# Side-chain swaps in a minibinder against ABC-three component system middle component 2

The target is ABC-three component system middle component 2, from an unclassified Schaalia.

Target sequence: MMSNLLNSRMDLAIRCLLILSATPNTPRSITDLAAIDLLATRGADFGLMHTNLHGDLRTELGRLSGRDPRIRAAIQWSQLRGLTTRTIQGIQATKQGSDLAAQLDSPYYQQYRKALIFALDYVDRHTLDQVRAMIHAVAPRAFEEEQ

Starting binder: MSSSISILALIADAFAESYDELISRGIDPDDLDKFDFDDLDFDEDSIDDLDEDEVKNLAKRFKDHFLKQ

A model of the two together, with the target as the first chain:
Amino acid sequence: MMSNLLNSRMDLAIRCLLILSATPNTPRSITDLAAIDLLATRGADFGLMHTNLHGDLRTELGRLSGRDPRIRAAIQWSQLRGLTTRTIQGIQATKQGSDLAAQLDSPYYQQYRKALIFALDYVDRHTLDQVRAMIHAVAPRAFEEEQ
Amino acid sequence: MSSSISILALIADAFAESYDELISRGIDPDDLDKFDFDDLDFDEDSIDDLDEDEVKNLAKRFKDHFLKQ
Repeated sequence: MMSNLLNSRMDLAIRCLLILSATPNTPRSITDLAAIDLLATRGADFGLMHTNLHGDLRTELGRLSGRDPRIRAAIQWSQLRGLTTRTIQGIQATKQGSDLAAQLDSPYYQQYRKALIFALDYVDRHTLDQVRAMIHAVAPRAFEEEQ
Repeated sequence: MSSSISILALIADAFAESYDELISRGIDPDDLDKFDFDDLDFDEDSIDDLDEDEVKNLAKRFKDHFLKQ
């Protein structure tokens, strides 16, 4: 499993906390979080924003098949630390998780919060199947398997 | 207990600031996203055990990897 500065298990958990804190009354599934994070980090590919936060890499995070397991691991990591909780309705941030998200102040996280405005606007107006169909149509690489 | 959330925020911001600095210096984001912590002999599972000085040192080692090449 590839890991680096902004794609470690902690970093993915942090971005999930930002998503969950932006819509605190909306529980999310793993697949919801993965799609929102993809759109927020690569939103220019989808016409949602002007710039991408991450490179156009052939990493496992550039593929949905690789992203879902990574997000699941990040959420498990965050649950063990009391940052997220899981109910029958989905995953939510705890008070501690929301407090952590609120403390992040770097330009990267300021840009990520701005990107979330566009990503959440899209995802919340569509079904998950519609979001995945749009990703497939615009970025078919996201559905590629490793050779 | 209560210190763990402050340390995680410190780590997350230090990593993000290092990424932002490298981008501002013209490092290709594709090269940053390919980098693996194993190349610095850092175990991701140790991240909870870092103190503030160790975080700054790790962030510096990461930046030096790209800027001293």

All structures and outcomes here are computed predictions, and real binding may differ.

## 1. Tyr19His

Swapping the binder's Tyr19 for histidine is predicted to be damaging. In helix 1, the tyrosine rests against target Leu6. Histidine keeps that contact, reaches target Tyr108 and hydrogen bonds to target Asp11. However, the binder shifts, and its Asp13 and Phe15 slip off target Leu104 and Leu5, which may outweigh the gains. The starting design remains the current lead.

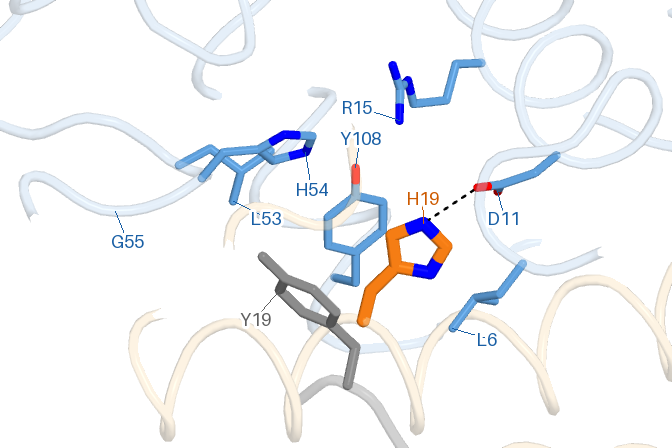
Tyr19His near target Leu6, Asp11 and Tyr108, with the old side chain in gray, the new one in orange and target residues in blue. These views use one predicted model apiece and draw its polar contacts as dashes; a bond that most other predictions lack is treated as absent in the text.

## 2. Ala16Asn + Asp48Leu

This variant is far less likely to bind, by the model, which finds no reliable placement for it. Ala16 in helix 1 fits against target Tyr108 and Tyr109, while Asp48 in helix 3 forms a salt bridge with target Arg81. Asparagine may crowd the aromatic rings, and leucine cannot pair with a charge. Either could be responsible.

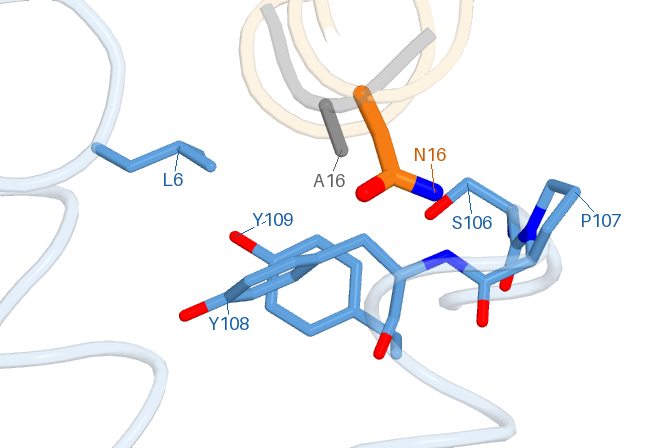
Ala16Asn overlaid on the earlier pose, near target Tyr108 and Tyr109.

## 3. Glu17Arg

The charge reversal is predicted to be tolerated, with no gain to carry forward. Glu17 in helix 1 only grazes target Ser106, and arginine lies against it more fully. Elsewhere, binder Glu44 loses its packing with target Arg9. Position 17 seems too peripheral for its charge to matter much.

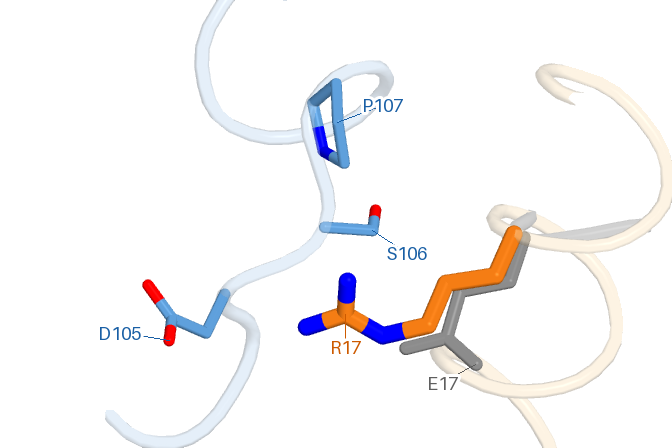
Glu17Arg beside target Asp105, Ser106 and Pro107.

## 4. Phe35Val + Phe62Tyr

By the model, this pair is about as likely to bind as the current lead, which stays. Loop residue Phe35 only brushes the target's N-terminal segment, as does valine. In helix 4, tyrosine keeps the contact that Phe62 makes with target Leu5. Little direct contact changes at either site, which probably explains the even result.

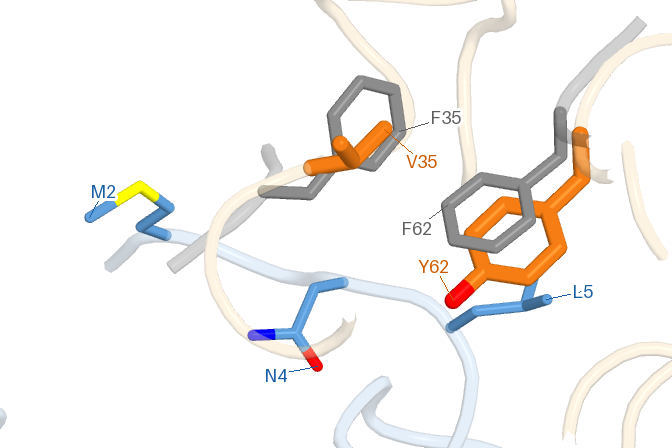
Phe35Val + Phe62Tyr with target Met2, Asn4 and Leu5.

## 5. Asp48Tyr + Phe62Leu

The prediction for these two swaps is damaging. Tyr48 lies against target Arg81 but gives up the salt bridge, while Leu62 still meets target Leu5. The binder shifts, losing hydrogen bonds from its Asp20 to the target's Tyr108 backbone and from its Asp33 to target His54. The lost charge pair is a plausible cause, though the smaller side chain at 62 may contribute.

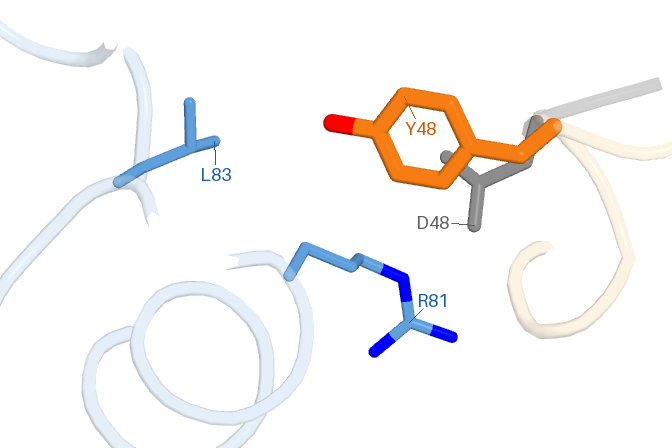
Asp48Tyr near target Arg81 and Leu83, with the old binder overlaid on the new pose.

## 6. Asp30Pro

Proline here is predicted to be severely damaging, leaving no trustworthy complex. Asp30 in helix 2 sits against target Gly55 and hydrogen bonds to the backbone of target Asp56. Proline cannot make that bond, and its ring restricts the backbone, so it may also distort the helix.

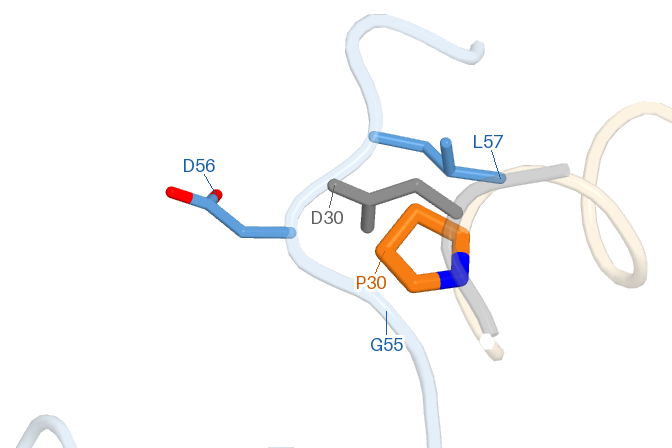
Asp30Pro overlaid on the earlier pose, beside target Gly55, Asp56 and Leu57.

## 7. Leu8Arg

With this swap the binder is much less likely to bind, by the model. Leu8 in helix 1 nestles among target Met10, Trp77 and Leu100, whereas the arginine variant cannot be placed with any certainty. Burying a long, charged side chain in that hydrophobic patch is probably costly, especially with target Arg81 nearby.

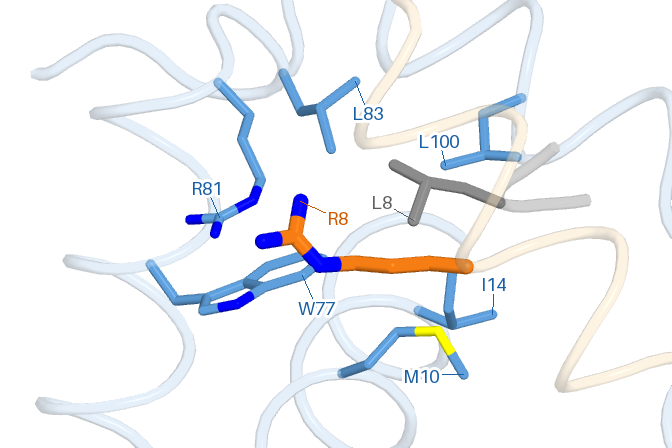
Leu8Arg overlaid on the earlier pose, among target Met10, Trp77, Arg81 and Leu100.

## 8. Ala12Val + Asp30Tyr

Together these are predicted to be highly damaging, and no dependable binding mode emerges. Ala12 in helix 1 lies against target Tyr109, where branched valine may not fit. Tyrosine at 30 replaces the short aspartate that bonds to the target's Asp56 backbone. Both replacements of Asp30 have fared badly, but here Val12 could share the blame.

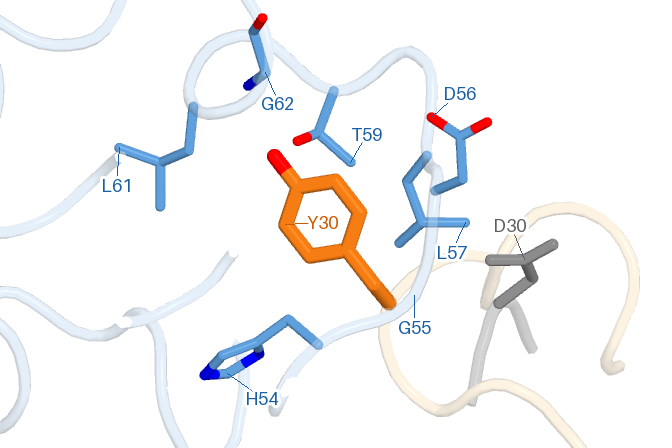
Asp30Tyr overlaid on the earlier pose, near target His54, Gly55, Asp56 and Leu57.

## 9. Ile11Ala

Trimming this helix 1 side chain is predicted to be tolerated, and the current lead is unchanged. Alanine still touches target Met10, as isoleucine does. Binder Ser6 and Glu44 gain hydrogen bonds to target Gln103 and Ser8, while binder Asp20 lets go of target Tyr108. The extra bulk of isoleucine appears dispensable.

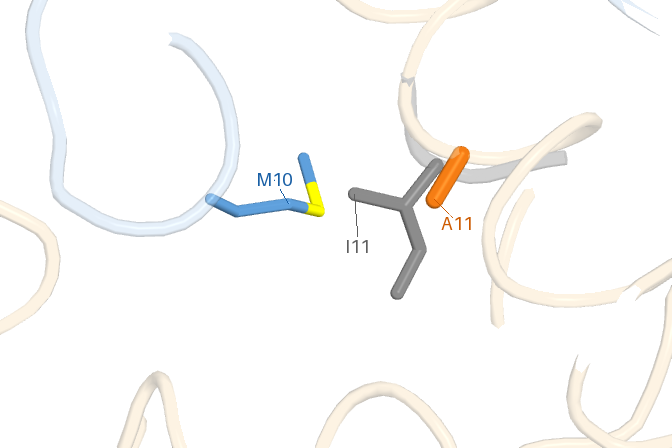
Ile11Ala next to target Met10.

## 10. Tyr19Gly + Asp33Asn

This combination is predicted to be advantageous and becomes the current lead. Glycine gives up the contact between Tyr19 and target Leu6. In helix 2, Asp33 engages target Asn4, His54, Gly55 and Leu57, whereas Asn33 makes a backbone-to-backbone hydrogen bond with target Leu5.

The binder settles differently: its Phe37 now lies against target Ser8 and Met10, and its Phe15 leaves target Leu5 and Met10. Removing a ring and a charge may allow a better fit to the target's N-terminal segment, but neither swap can be credited alone.

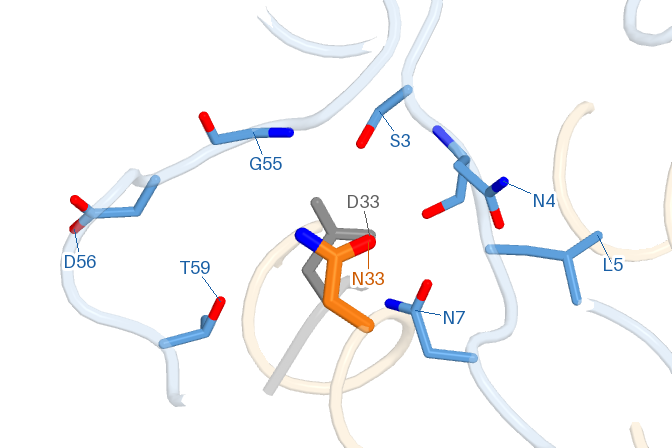
Asp33Asn with target Asn4, Leu5, Asn7 and Gly55.

## 11. Glu17Asp + Phe35Ile

The model makes this variant far less likely to bind than the new lead and cannot dock it convincingly. Glu17 only skims target Ser106 and Pro107, but Phe35 now rests on target Leu6, so its ring may matter more than when valine was tried. Aspartate is also a poorer helix former than glutamate, so the cause stays uncertain.

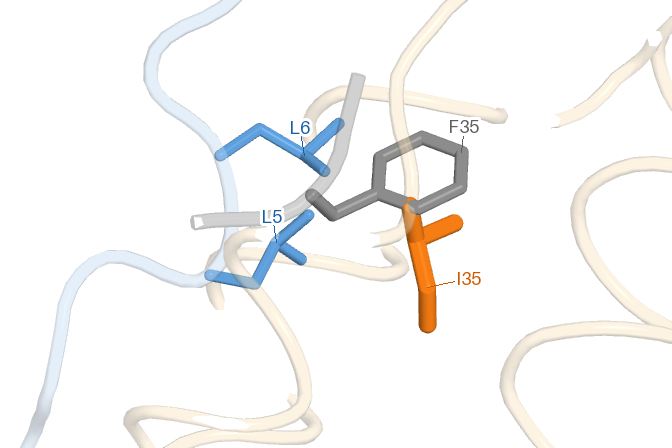
Phe35Ile overlaid on the earlier pose, near target Leu5 and Leu6.

## 12. Ile47Val

Valine is predicted to be tolerated, though it does not displace the current lead. Ile47 in helix 3 contacts target Met10, and the shorter valine contacts target Trp77 instead. Trading one hydrophobic partner for another seems to cost little.

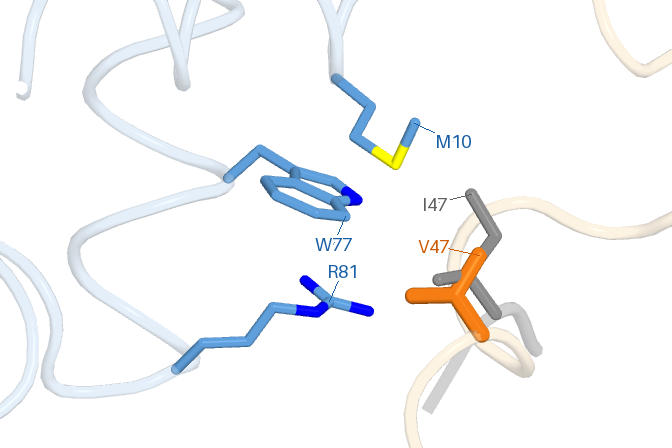
Ile47Val with target Met10, Trp77 and Arg81.

## 13. Pro29Gln + Phe37Leu

By the model, this pair is less likely to bind. Pro29 in helix 2 has no consistent target partner, while glutamine reaches target Ser3 and His54. In the loop, Leu37 touches target Leu6 and Ser8 but misses the Met10 that phenylalanine reaches. Binder Asp45 also loses its hydrogen bond to target Trp77 and its salt bridge with target Arg81, losses the new contacts apparently cannot repay.

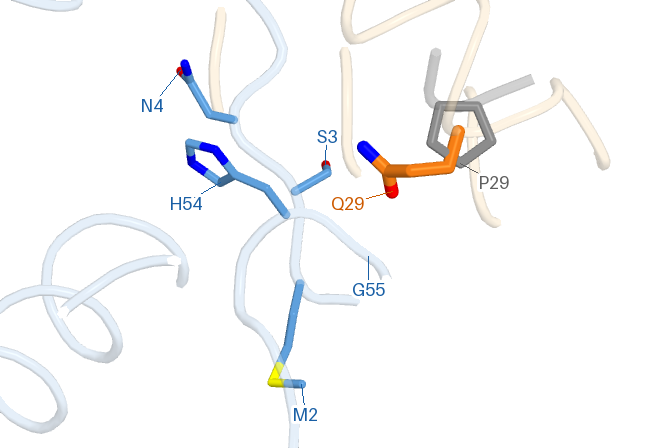
Pro29Gln near target Ser3 and His54.

## 14. Ile11Phe + Asp13Asn

These helix 1 swaps are predicted to be tolerated, and neither is carried forward. Phe11 keeps the contact with target Met10. Asp13 hydrogen bonds to the backbone of target Asp105 and Ser106, and asparagine preserves those bonds while adding one to the target's Gln103 backbone. Hydrogen bonding therefore seems more important than charge at 13.

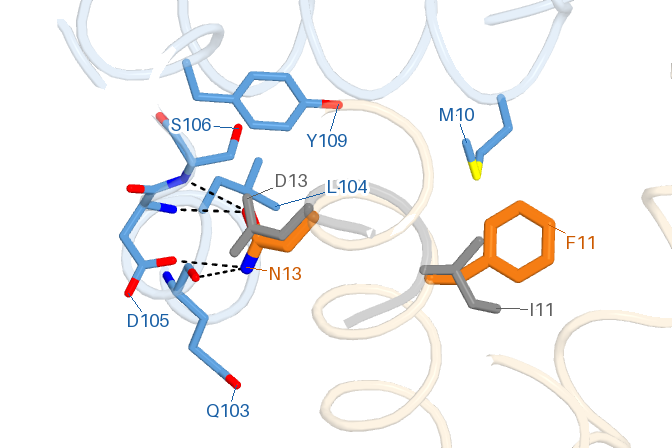
Ile11Phe + Asp13Asn with target Met10, Gln103, Asp105 and Ser106.

## 15. Phe37Leu

On its own, this swap is predicted to be strongly damaging. Phenylalanine spans target Ser8 and Met10, while leucine hardly reaches Ser8. Binder Glu44 and Asp45 lose hydrogen bonds to the target's Met10 backbone and Trp77, respectively, suggesting that the ring helps seat helix 3. The milder loss in variant 13 hints that Gln29 partly compensates there.

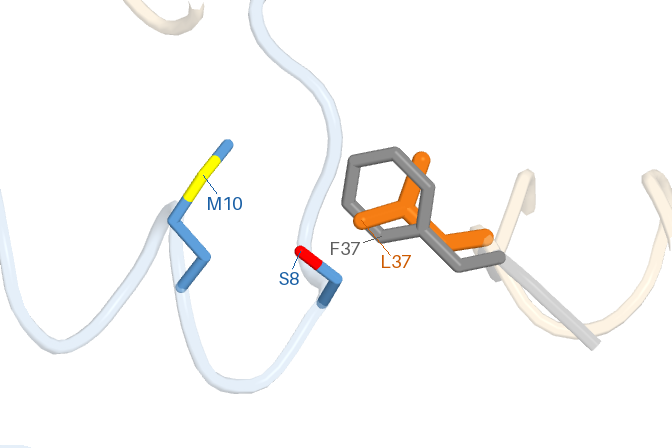
Phe37Leu beside target Ser8 and Met10.

## 16. Asp20Leu

This variant is more likely to bind, by the model, and takes over as the current lead. Since variant 10, Asp20 in helix 1 has lacked its hydrogen bond to the target's Tyr108 backbone and only brushes target Ser3, Pro107 and Tyr108. Leucine fits against target Met2, Leu5 and Tyr108. The gain probably comes from replacing an underused charge with a side chain that covers nonpolar surface.

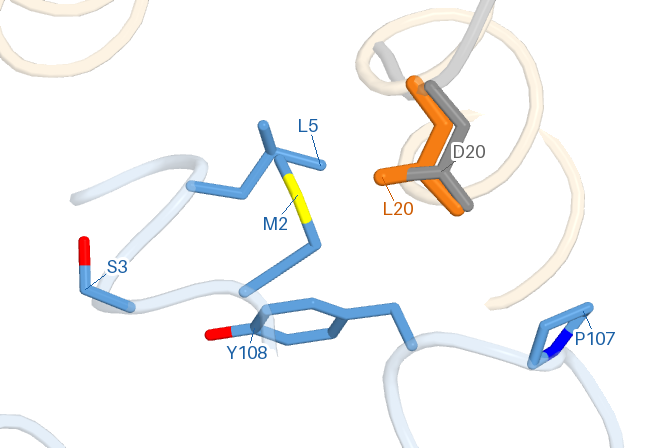
Asp20Leu among target Met2, Leu5 and Tyr108.

## 17. Phe15Met + Phe35Ile

The predicted effect is heavily damaging. Phe15 in helix 1 and Phe35 in the loop both lean on target Leu6. Met15 makes only glancing contacts, and Ile35 makes no lasting ones. The binder shifts, pulling its Ala12 off target Tyr109 and its Phe37 off target Ser8 and Met10. Both variants containing Ile35 fare very poorly, which casts suspicion on that swap without isolating it.

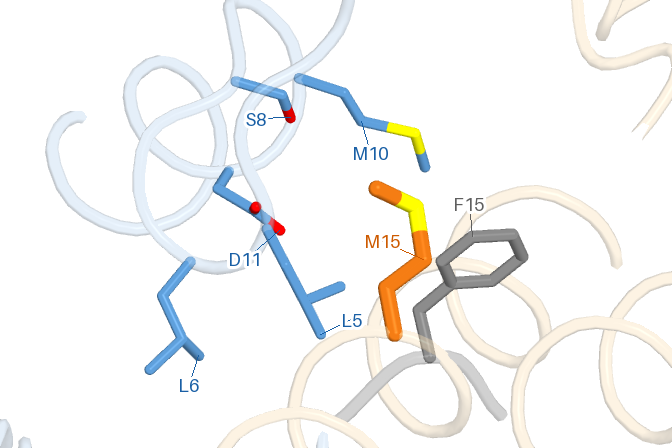
Phe15Met near target Leu5, Leu6, Met10 and Asp11.

## 18. Gly19Arg

Arginine at 19 leaves the binder much less likely to bind, by the model. Glycine just skims target Leu5, whereas arginine forms a salt bridge with target Asp11. The binder moves, its Phe37 leaves target Met10, and its Asp45 loses target Trp77 and Arg81. As with histidine, reaching Asp11 seems to come at the expense of more useful contacts.

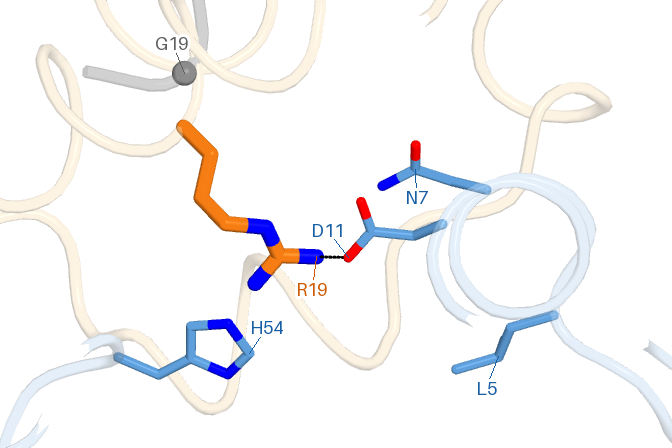
Gly19Arg with target Leu5, Asn7 and Asp11.

## What the predictions favor

The best design is variant 16, carrying Tyr19Gly + Asp20Leu + Asp33Asn. It has a confidently modelled interface and is predicted to be far more likely to bind than the starting design.

Final binder: MSSSISILALIADAFAESGLELISRGIDPDDLNKFDFDDLDFDEDSIDDLDEDEVKNLAKRFKDHFLKQ

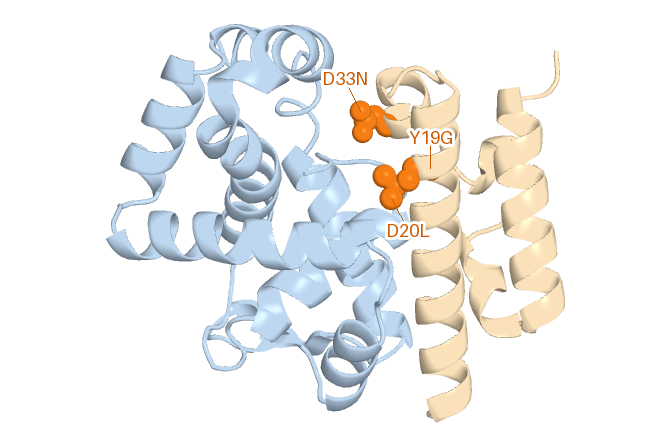
The final complex, with the target in pale blue, the binder in pale orange and the side chains changed from the start as orange spheres.

Along helix 1, the predictions favor hydrophobic side chains: Leu8 against target Trp77 and Leu100, and Leu20 against target Met2, Leu5 and Tyr108. Small alanines at 12 and 16 appear to suit the target's tyrosines, although larger residues were tried only in pairs. Position 13 accepts aspartate or asparagine to bond with the target's Asp105 and Ser106 backbone.

Around the target's N-terminal segment, the model favors Gly19 together with Asn33, which ends up hydrogen bonded to target Asn7. It prefers phenylalanine at 37 for target Ser8 and Met10, and probably at 15 and 35 for target Leu6. In helix 3, the acidic Glu44, Asp45 and Asp48 complement target Arg9 and Arg81. Binder positions 11, 17 and 47 have some latitude.

The predictions argue against arginine at 8, proline at 30, leucine at 37, and histidine or arginine at 19, where a new bond to target Asp11 comes with a poorer overall fit.